Side-chain replacements in a nanobody against 4a-hydroxytetrahydrobiopterin dehydratase

Target, from Thermogymnomonas acidicola: MRNVDLPGRDWVLVPERIRREFRFSSYEKAREFATRIAELAQKEGHHPDITLSYGRVTVELTTHDEMSVTEKDTGMARKIEELFRNMQQ

Starting nanobody, numbered sequentially along the chain: QVQLVETGGGLVQAGGSLRLSCAASGNTFGPDKYGWYRQAPGKQRELVAAIYLSGSTEYADSVQGRFTISRDNAKNAVYLQMNSLTPEDTAVYFCNALQLQFGKGFEFNFYWGQGTQVTVSS

Predicted structure:
């Protein structure tokens, strides 16, 4: 858990994205999930920010031109959750 | 860059079997996903089978139970074993590879082979 003290008045903490970490039993499974998200993003035309490390995939979503979370983000998030559930079967 | 070379196509009688091979070269990582696609005359290219680096597989409904995709990561190769072939399997078969790139944003590249003809006669 992290406390954030802003370094001064030029820094503002603004909520503008949704984020989830997905855990996998292996690096190869994490890469597979990232690959499936890449394909989904291409099909949908909406690209999340993805970080991959050692069996973890962190997904962040925002609508950049609105600087906020929109239904594009929550819709994509639900599809990514479906991918995750399907891989856990 | 990844370069793909398909082999194993040809003419086979209905009910027969054929094994396609595709070798990938030209980079230091194996592709994250291989796919076999096919295109019959006058039809759209369709996915036949895919295999991920993890070993997970996908198949088109029309080939489930008859075709088996496999990969050899040490050889950077992917294979398609095709059994119980019917004339409807006649098509040009293409090897495809997907490779993730992490840099600015989350991107990937597709690579395609030139295709190999499979013809199933009755």
């Amino acid at each position: 858990m992290r406390n954030v003290d802003l370094p001064g008045r030029d820094w503002v903490l603004v909520p503008e994205r949704i984020r989830r970490e997905f855990r996998f039993s292996s690096y190869e499974k994490a890469r597979e999930f990232a690959t499936r998200i890449a394909e989904l993003a291409q099909k949908e035309g909406h690209h999340p920010d993805i970080t991959l490390s050692y069996g973890r995939v962190t997904v962040e979503l925002t609508t950049h031109d609105e600087m906020s979370v929109t239904e594009k983000d929550t819709g994509m998030a639900r599809k990514i959750e479906e991918l995750f559930r399907n891989m856990q079967q | 860059q990844v370069q793909l070379v398909e082999t194993g196509g040809g003419l086979v009688q209905a009910g027969g079997s054929l094994r396609l091979s595709c070798a990938a070269s030209g980079n230091t990582f194996g592709p994250d996903k291989y796919g076999w696609y096919r295109q019959a005359p006058g039809k759209q290219r369709e996915l036949v089978a895919a295999i991920y680096l993890s070993g997970s597989t996908e198949y088109a409904d029309s080939v489930q139970g008859r075709f088996t995709i496999s990969r050899d990561n040490a050889k950077n190769a992917v294979y398609l074993q095709m059994n119980s072939l019917t004339p409807e399997d006649t098509a040009v078969y293409f090897c495809n590879a997907l490779q993730l790139q992490f840099g600015k944003g989350f991107e990937f590249n597709f690579y395609w082979g030139q295709g190999t003809q499979v013809t199933v006669s009755s």

All structures and outcomes here were predicted computationally, and none was tested experimentally.

1. With p.Lys33Asn in CDR1 and p.Leu98Arg in CDR3, computed binding went down sharply. Lys33 had formed a salt bridge with the target's Glu39, while Leu98 lay against target Thr35 and Glu39. Asparagine cannot supply that charge, which may have mattered, but the model could not place this candidate reliably.

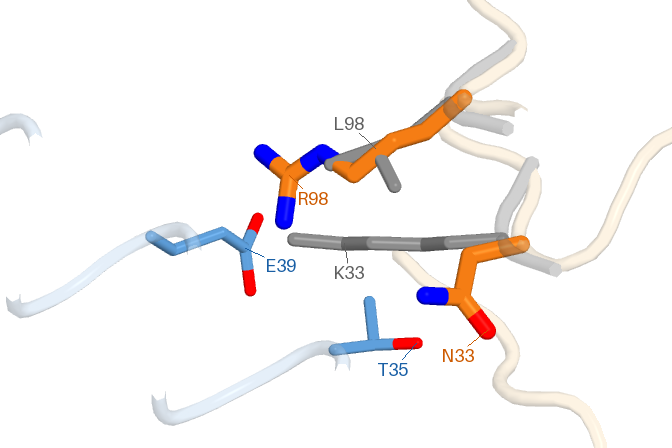
p.Lys33Asn and p.Leu98Arg overlaid on the earlier pose near target Thr35 and Glu39, with old side chains gray, new ones orange and target residues blue. Here and below, any dashes link polar atoms that lie close in one sampled model; the text counts only contacts that most of the models share.

2. Combining p.Leu53Phe in CDR2 with p.Leu100Ile in CDR3 was predicted to stabilize the complex. Leu53 had only grazed the target, whereas the broader phenylalanine ring rested against its Tyr27, Glu28 and Arg31. Position 100 moved its contacts along the target helix, from Ala34 and Thr35 to Thr35 and Ala38. Either change could have helped, and both entered the parent sequence.

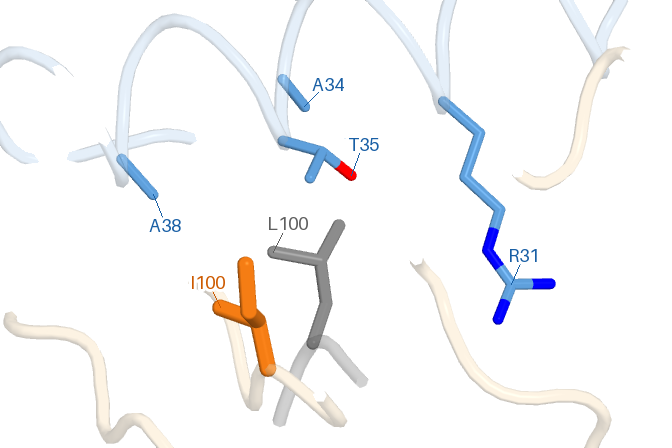
p.Leu100Ile beside target Arg31, Ala34, Thr35 and Ala38.

3. The candidate carrying p.Tyr52Gln in CDR2 and p.Ile100Thr was much less likely to bind, by the model. Tyr52 had covered target Glu32, Thr35 and Arg36 and hydrogen-bonded to Arg36 and Glu39. Both replacements reduced nonpolar surface facing the helix, a plausible cause, though no dependable pose emerged.

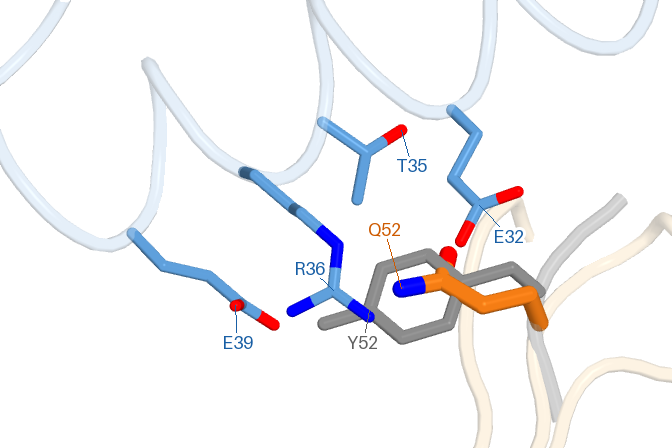
p.Tyr52Gln with target Glu32, Thr35, Arg36 and Glu39.

4. Together, p.Gly30Ser and p.Pro31Phe in CDR1 and p.Phe108Tyr in CDR3 were expected to help. The CDR1 contacts changed little: position 30 kept its backbone hydrogen bond to target Arg31, which position 31 still only brushed. Tyr108 retained ring packing and added hydrogen bonds to target His47 and the Ala38 backbone, making its hydroxyl a likely but unproven contributor. All three were carried forward.

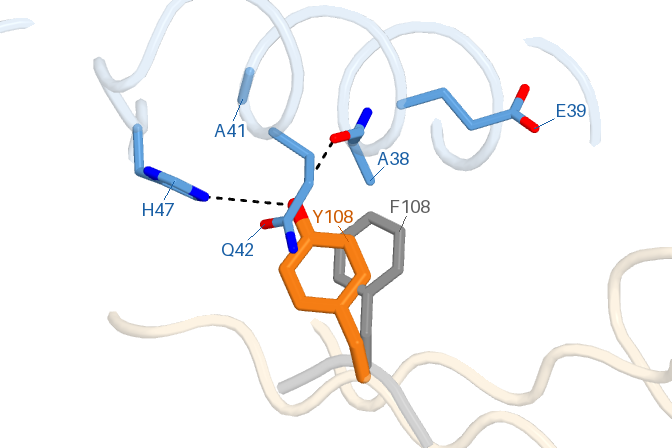
p.Phe108Tyr among target Ala38, Glu39, Ala41, Gln42 and His47.

5. After p.Phe53Ser and p.Ser54Thr in CDR2, the nanobody was predicted to bind worse. Thr54 preserved serine's contacts, including the hydrogen bond to target Glu32. The small Ser53, however, lost the ring's packing against target Tyr27, Glu28 and Arg31, which seemed the likelier cause.

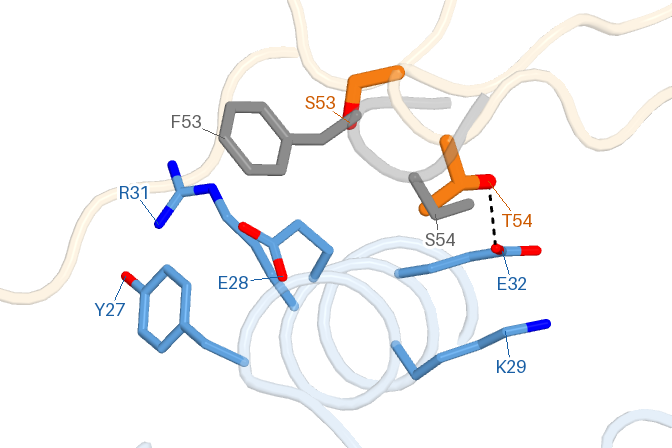
p.Phe53Ser and p.Ser54Thr near target Tyr27, Glu28, Lys29, Arg31 and Glu32.

6. Computed binding fell with p.Gly105Tyr and p.Tyr108Asn, both in CDR3. Gly105 had skimmed target Asp49, and tyrosine found no lasting contact there. Asn108 hydrogen-bonded to target Gln42 and the Ala38 backbone but gave up the ring's packing, suggesting that polar contacts alone were a poor substitute.

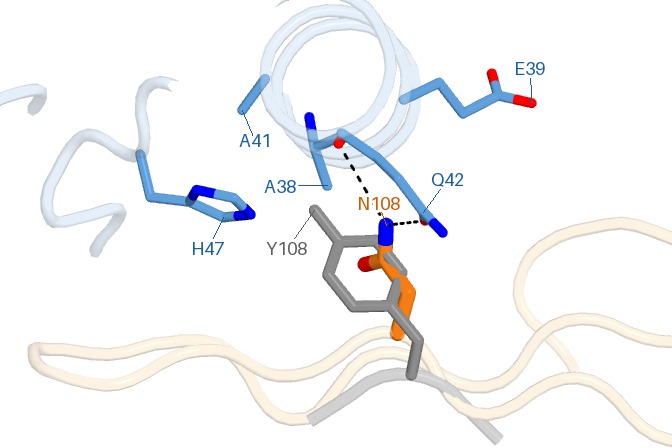
p.Tyr108Asn facing target Ala38, Glu39, Ala41, Gln42 and His47.

7. The combination of p.Ser30Asp and p.Asp32Pro in CDR1 with p.Leu98Asn was predicted to destabilize the complex greatly. The salt bridge to target Arg31 passed from Asp32 to Asp30, displacing the backbone hydrogen bond at position 30. Asn98, like the leucine, made little contact. Relocating the charge may have been costly, or proline may have strained the loop.

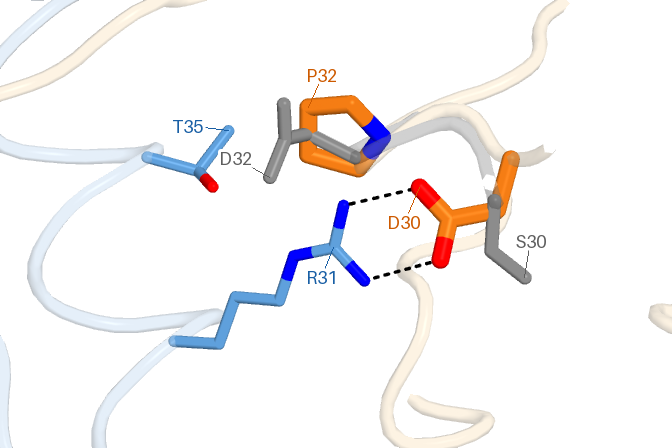
p.Ser30Asp and p.Asp32Pro beside target Arg31 and Thr35.

8. Pairing p.Asp32Leu with p.Tyr108Trp was expected to hurt considerably. Neutral Leu32 could not form the salt bridge to target Arg31. Trp108 still lay against target Ala38 and Gln42 but lacked tyrosine's hydrogen bonds, and the binder's Ile100 lost its packing. Both the missing charge and the bulkier ring were plausible causes.

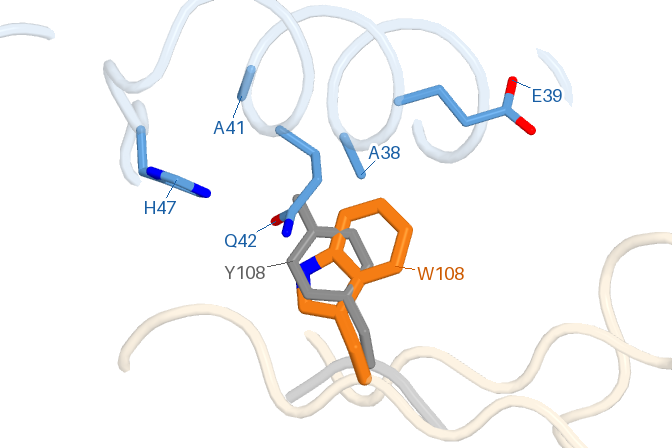
p.Tyr108Trp with target Ala38, Glu39, Ala41, Gln42 and His47.

9. With p.Tyr52Arg and, in CDR3, p.Phe106Arg, the candidate was predicted to bind far worse. Tyr52 had spanned the helix face, and Phe106 had sat against target Ala38, His47, Pro48 and Ile50. No reliable pose was found. Flexible, charged chains probably suited these sites poorly, with Arg52 also risking repulsion from target Arg36.

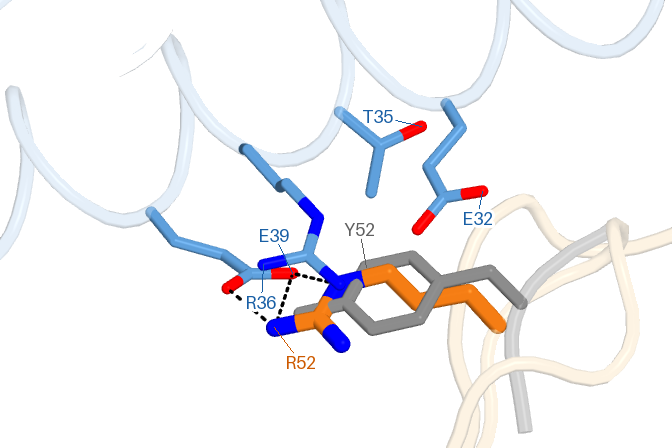
p.Tyr52Arg near target Glu32, Thr35, Arg36 and Glu39.

10. The replacements p.Ser54Thr, p.Ile100Phe and p.Tyr108Asn made binding much less likely, by the model. The placement was too uncertain to read new contacts. Thr54 and Asn108 had each appeared in candidates with smaller losses, so crowding by Phe100 at target Thr35 and Ala38 was one possibility.

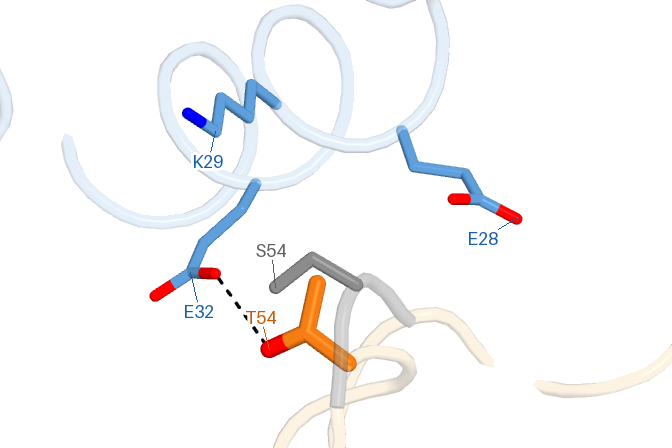
p.Ser54Thr beside target Glu28, Lys29 and Glu32.

11. Two CDR3 replacements, p.Ile100Val and p.Gly103Ser, lowered computed binding. Valine, one carbon shorter, still reached target Ala38 but no longer packed against Thr35. Ser103 lost glycine's backbone-to-backbone hydrogen bond with Ile50 on the target strand, perhaps because that loop shape needed glycine's flexibility.

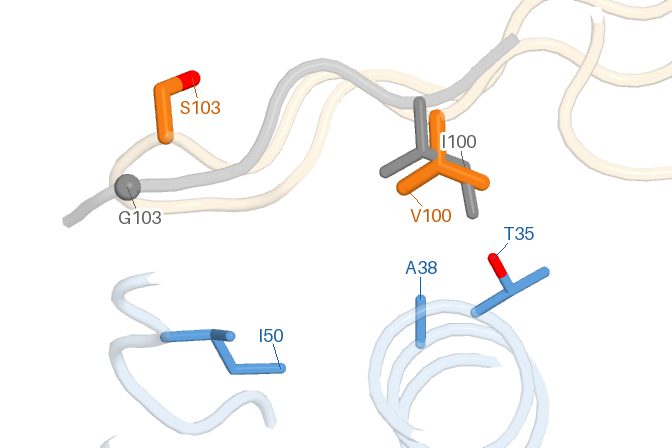
p.Ile100Val and p.Gly103Ser with target Thr35, Ala38 and Ile50.

12. A large drop in computed binding followed p.Phe31Leu, p.Phe53Ser and p.Ile100Val. Position 31 had little contact to lose, but Ser53 now only grazed target Arg31, and Val100 only grazed Arg31 and Thr35. The binder's Ser30 and Ser56 also lost hydrogen bonds. Shrinking several side chains at once probably loosened the fit.

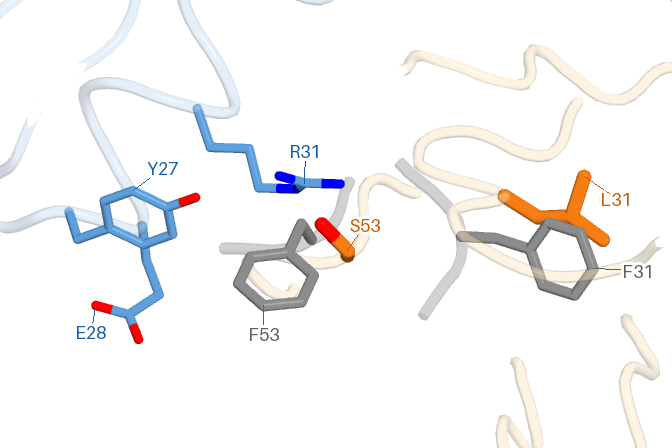
p.Phe31Leu and p.Phe53Ser near target Tyr27, Glu28 and Arg31.

13. Introducing p.Phe53Gln, p.Phe106Gln and p.Tyr108Phe was predicted to destabilize the complex substantially. The pose shifted, and Gln53 held no stable contact. Gln106 hydrogen-bonded to the backbone of target Pro48 and Ile50, while Phe108 packed against Ala38 and Ile50 without tyrosine's hydrogen bonds. The new polar contacts apparently could not make up for two lost rings and a hydroxyl.

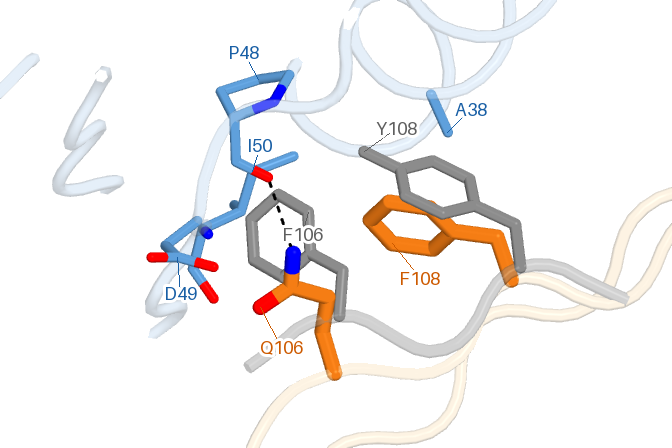
p.Phe106Gln and p.Tyr108Phe by target Ala38, Pro48, Asp49 and Ile50, with the old binder overlaid on the new pose.

14. The candidate with p.Glu58Asp in CDR2 and p.Leu98Arg was predicted to bind much worse, and it had no trustworthy pose. Glu58 had formed a salt bridge with target Arg36, which the shorter aspartate might not reach. Arg98 had now appeared in two unplaceable candidates despite the nearby acidic target Glu39, though never on its own.

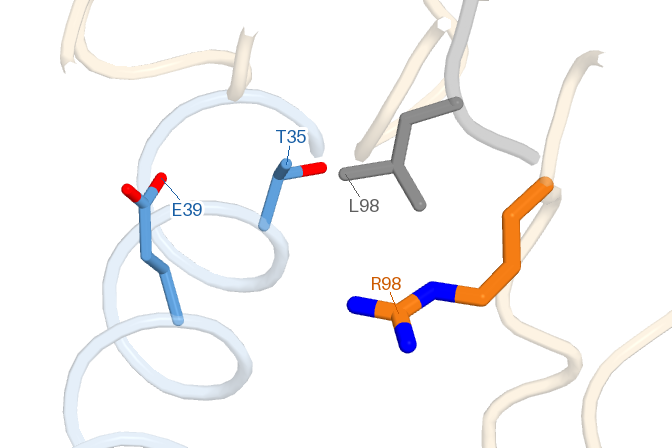
p.Leu98Arg beside target Thr35 and Glu39.

15. Computed binding went up with p.Phe106Tyr and p.Phe110Thr in CDR3. Tyr106 kept the ring against target Ala38, His47 and Ile50, reached Ala41, and added hydrogen bonds to Gln42 and His47, while the binder's Tyr108 gave up its own. Position 110 had no sustained contact before or after, so Tyr106 seemed the likelier contributor. Both joined the parent sequence.

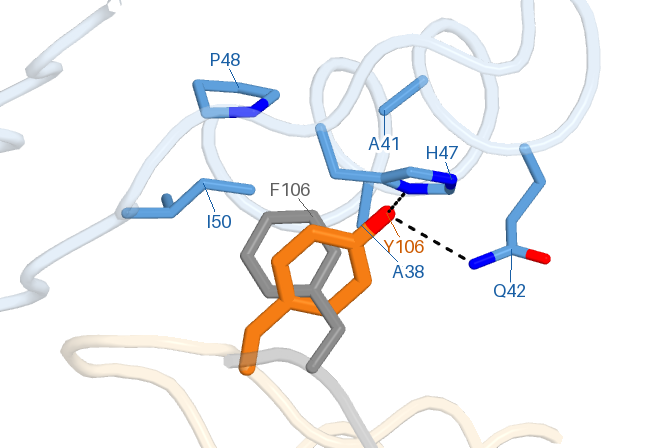
p.Phe106Tyr among target Ala38, Ala41, Gln42, His47, Pro48 and Ile50.

16. Adding p.Leu98Phe and p.Tyr108Trp was expected to hurt badly. Both larger side chains touched the same target residues as before, so their own contacts did not explain the drop. Their bulk may have disturbed neighbors, since the binder's Asp32, Gly105 and Tyr106 each lost a contact.

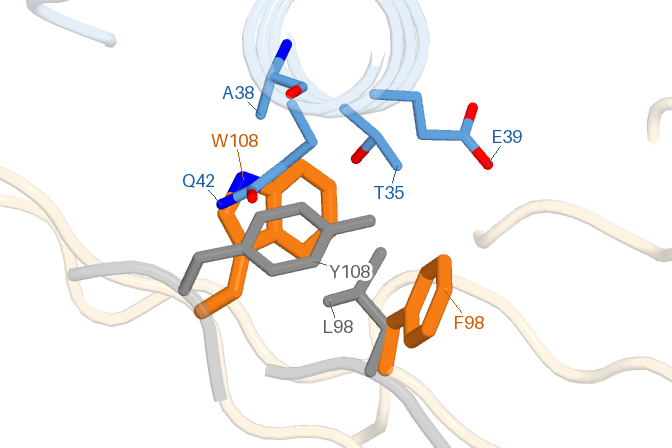
p.Leu98Phe and p.Tyr108Trp near target Thr35, Ala38, Glu39 and Gln42.

Candidate 15 was the best overall, with a confidently modelled interface and far better predicted binding than the starting nanobody. It carried p.Gly30Ser, p.Pro31Phe, p.Leu53Phe, p.Leu100Ile, p.Phe106Tyr, p.Phe108Tyr and p.Phe110Thr.

Final sequence: QVQLVETGGGLVQAGGSLRLSCAASGNTFSFDKYGWYRQAPGKQRELVAAIYFSGSTEYADSVQGRFTISRDNAKNAVYLQMNSLTPEDTAVYFCNALQIQFGKGYEYNTYWGQGTQVTVSS

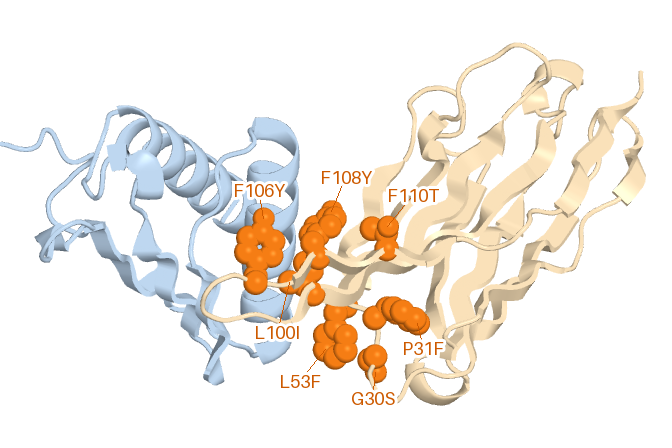
The whole final complex, with the target pale blue, the binder pale orange and side chains differing from the start as orange spheres.

The predictions favored a binder that covered the target helix from Tyr27 to Gln42 with rings and matched its charges. That meant Tyr52 across target Glu32 to Glu39, Phe53 against target Tyr27, Glu28 and Arg31, and medium-sized aliphatic side chains at Leu98 and Ile100. Binder Asp32, Lys33 and Glu58 paired with target Arg31, Glu39 and Arg36, respectively, while Ser54 and Ser56 hydrogen-bonded to target Glu32. Toward the target strand, the favored CDR3 had Phe102 for packing, glycines at 103 and 105 for backbone hydrogen bonds, and tyrosines at 106 and 108 around target Ala38 and Gln42.

Although replacements were only ever tested in groups, the predictions argued against disturbing those salt bridges, trading interface rings for small or flexible polar side chains, shrinking Ile100, or adding bulk such as Arg98, Phe98, Phe100 or Trp108.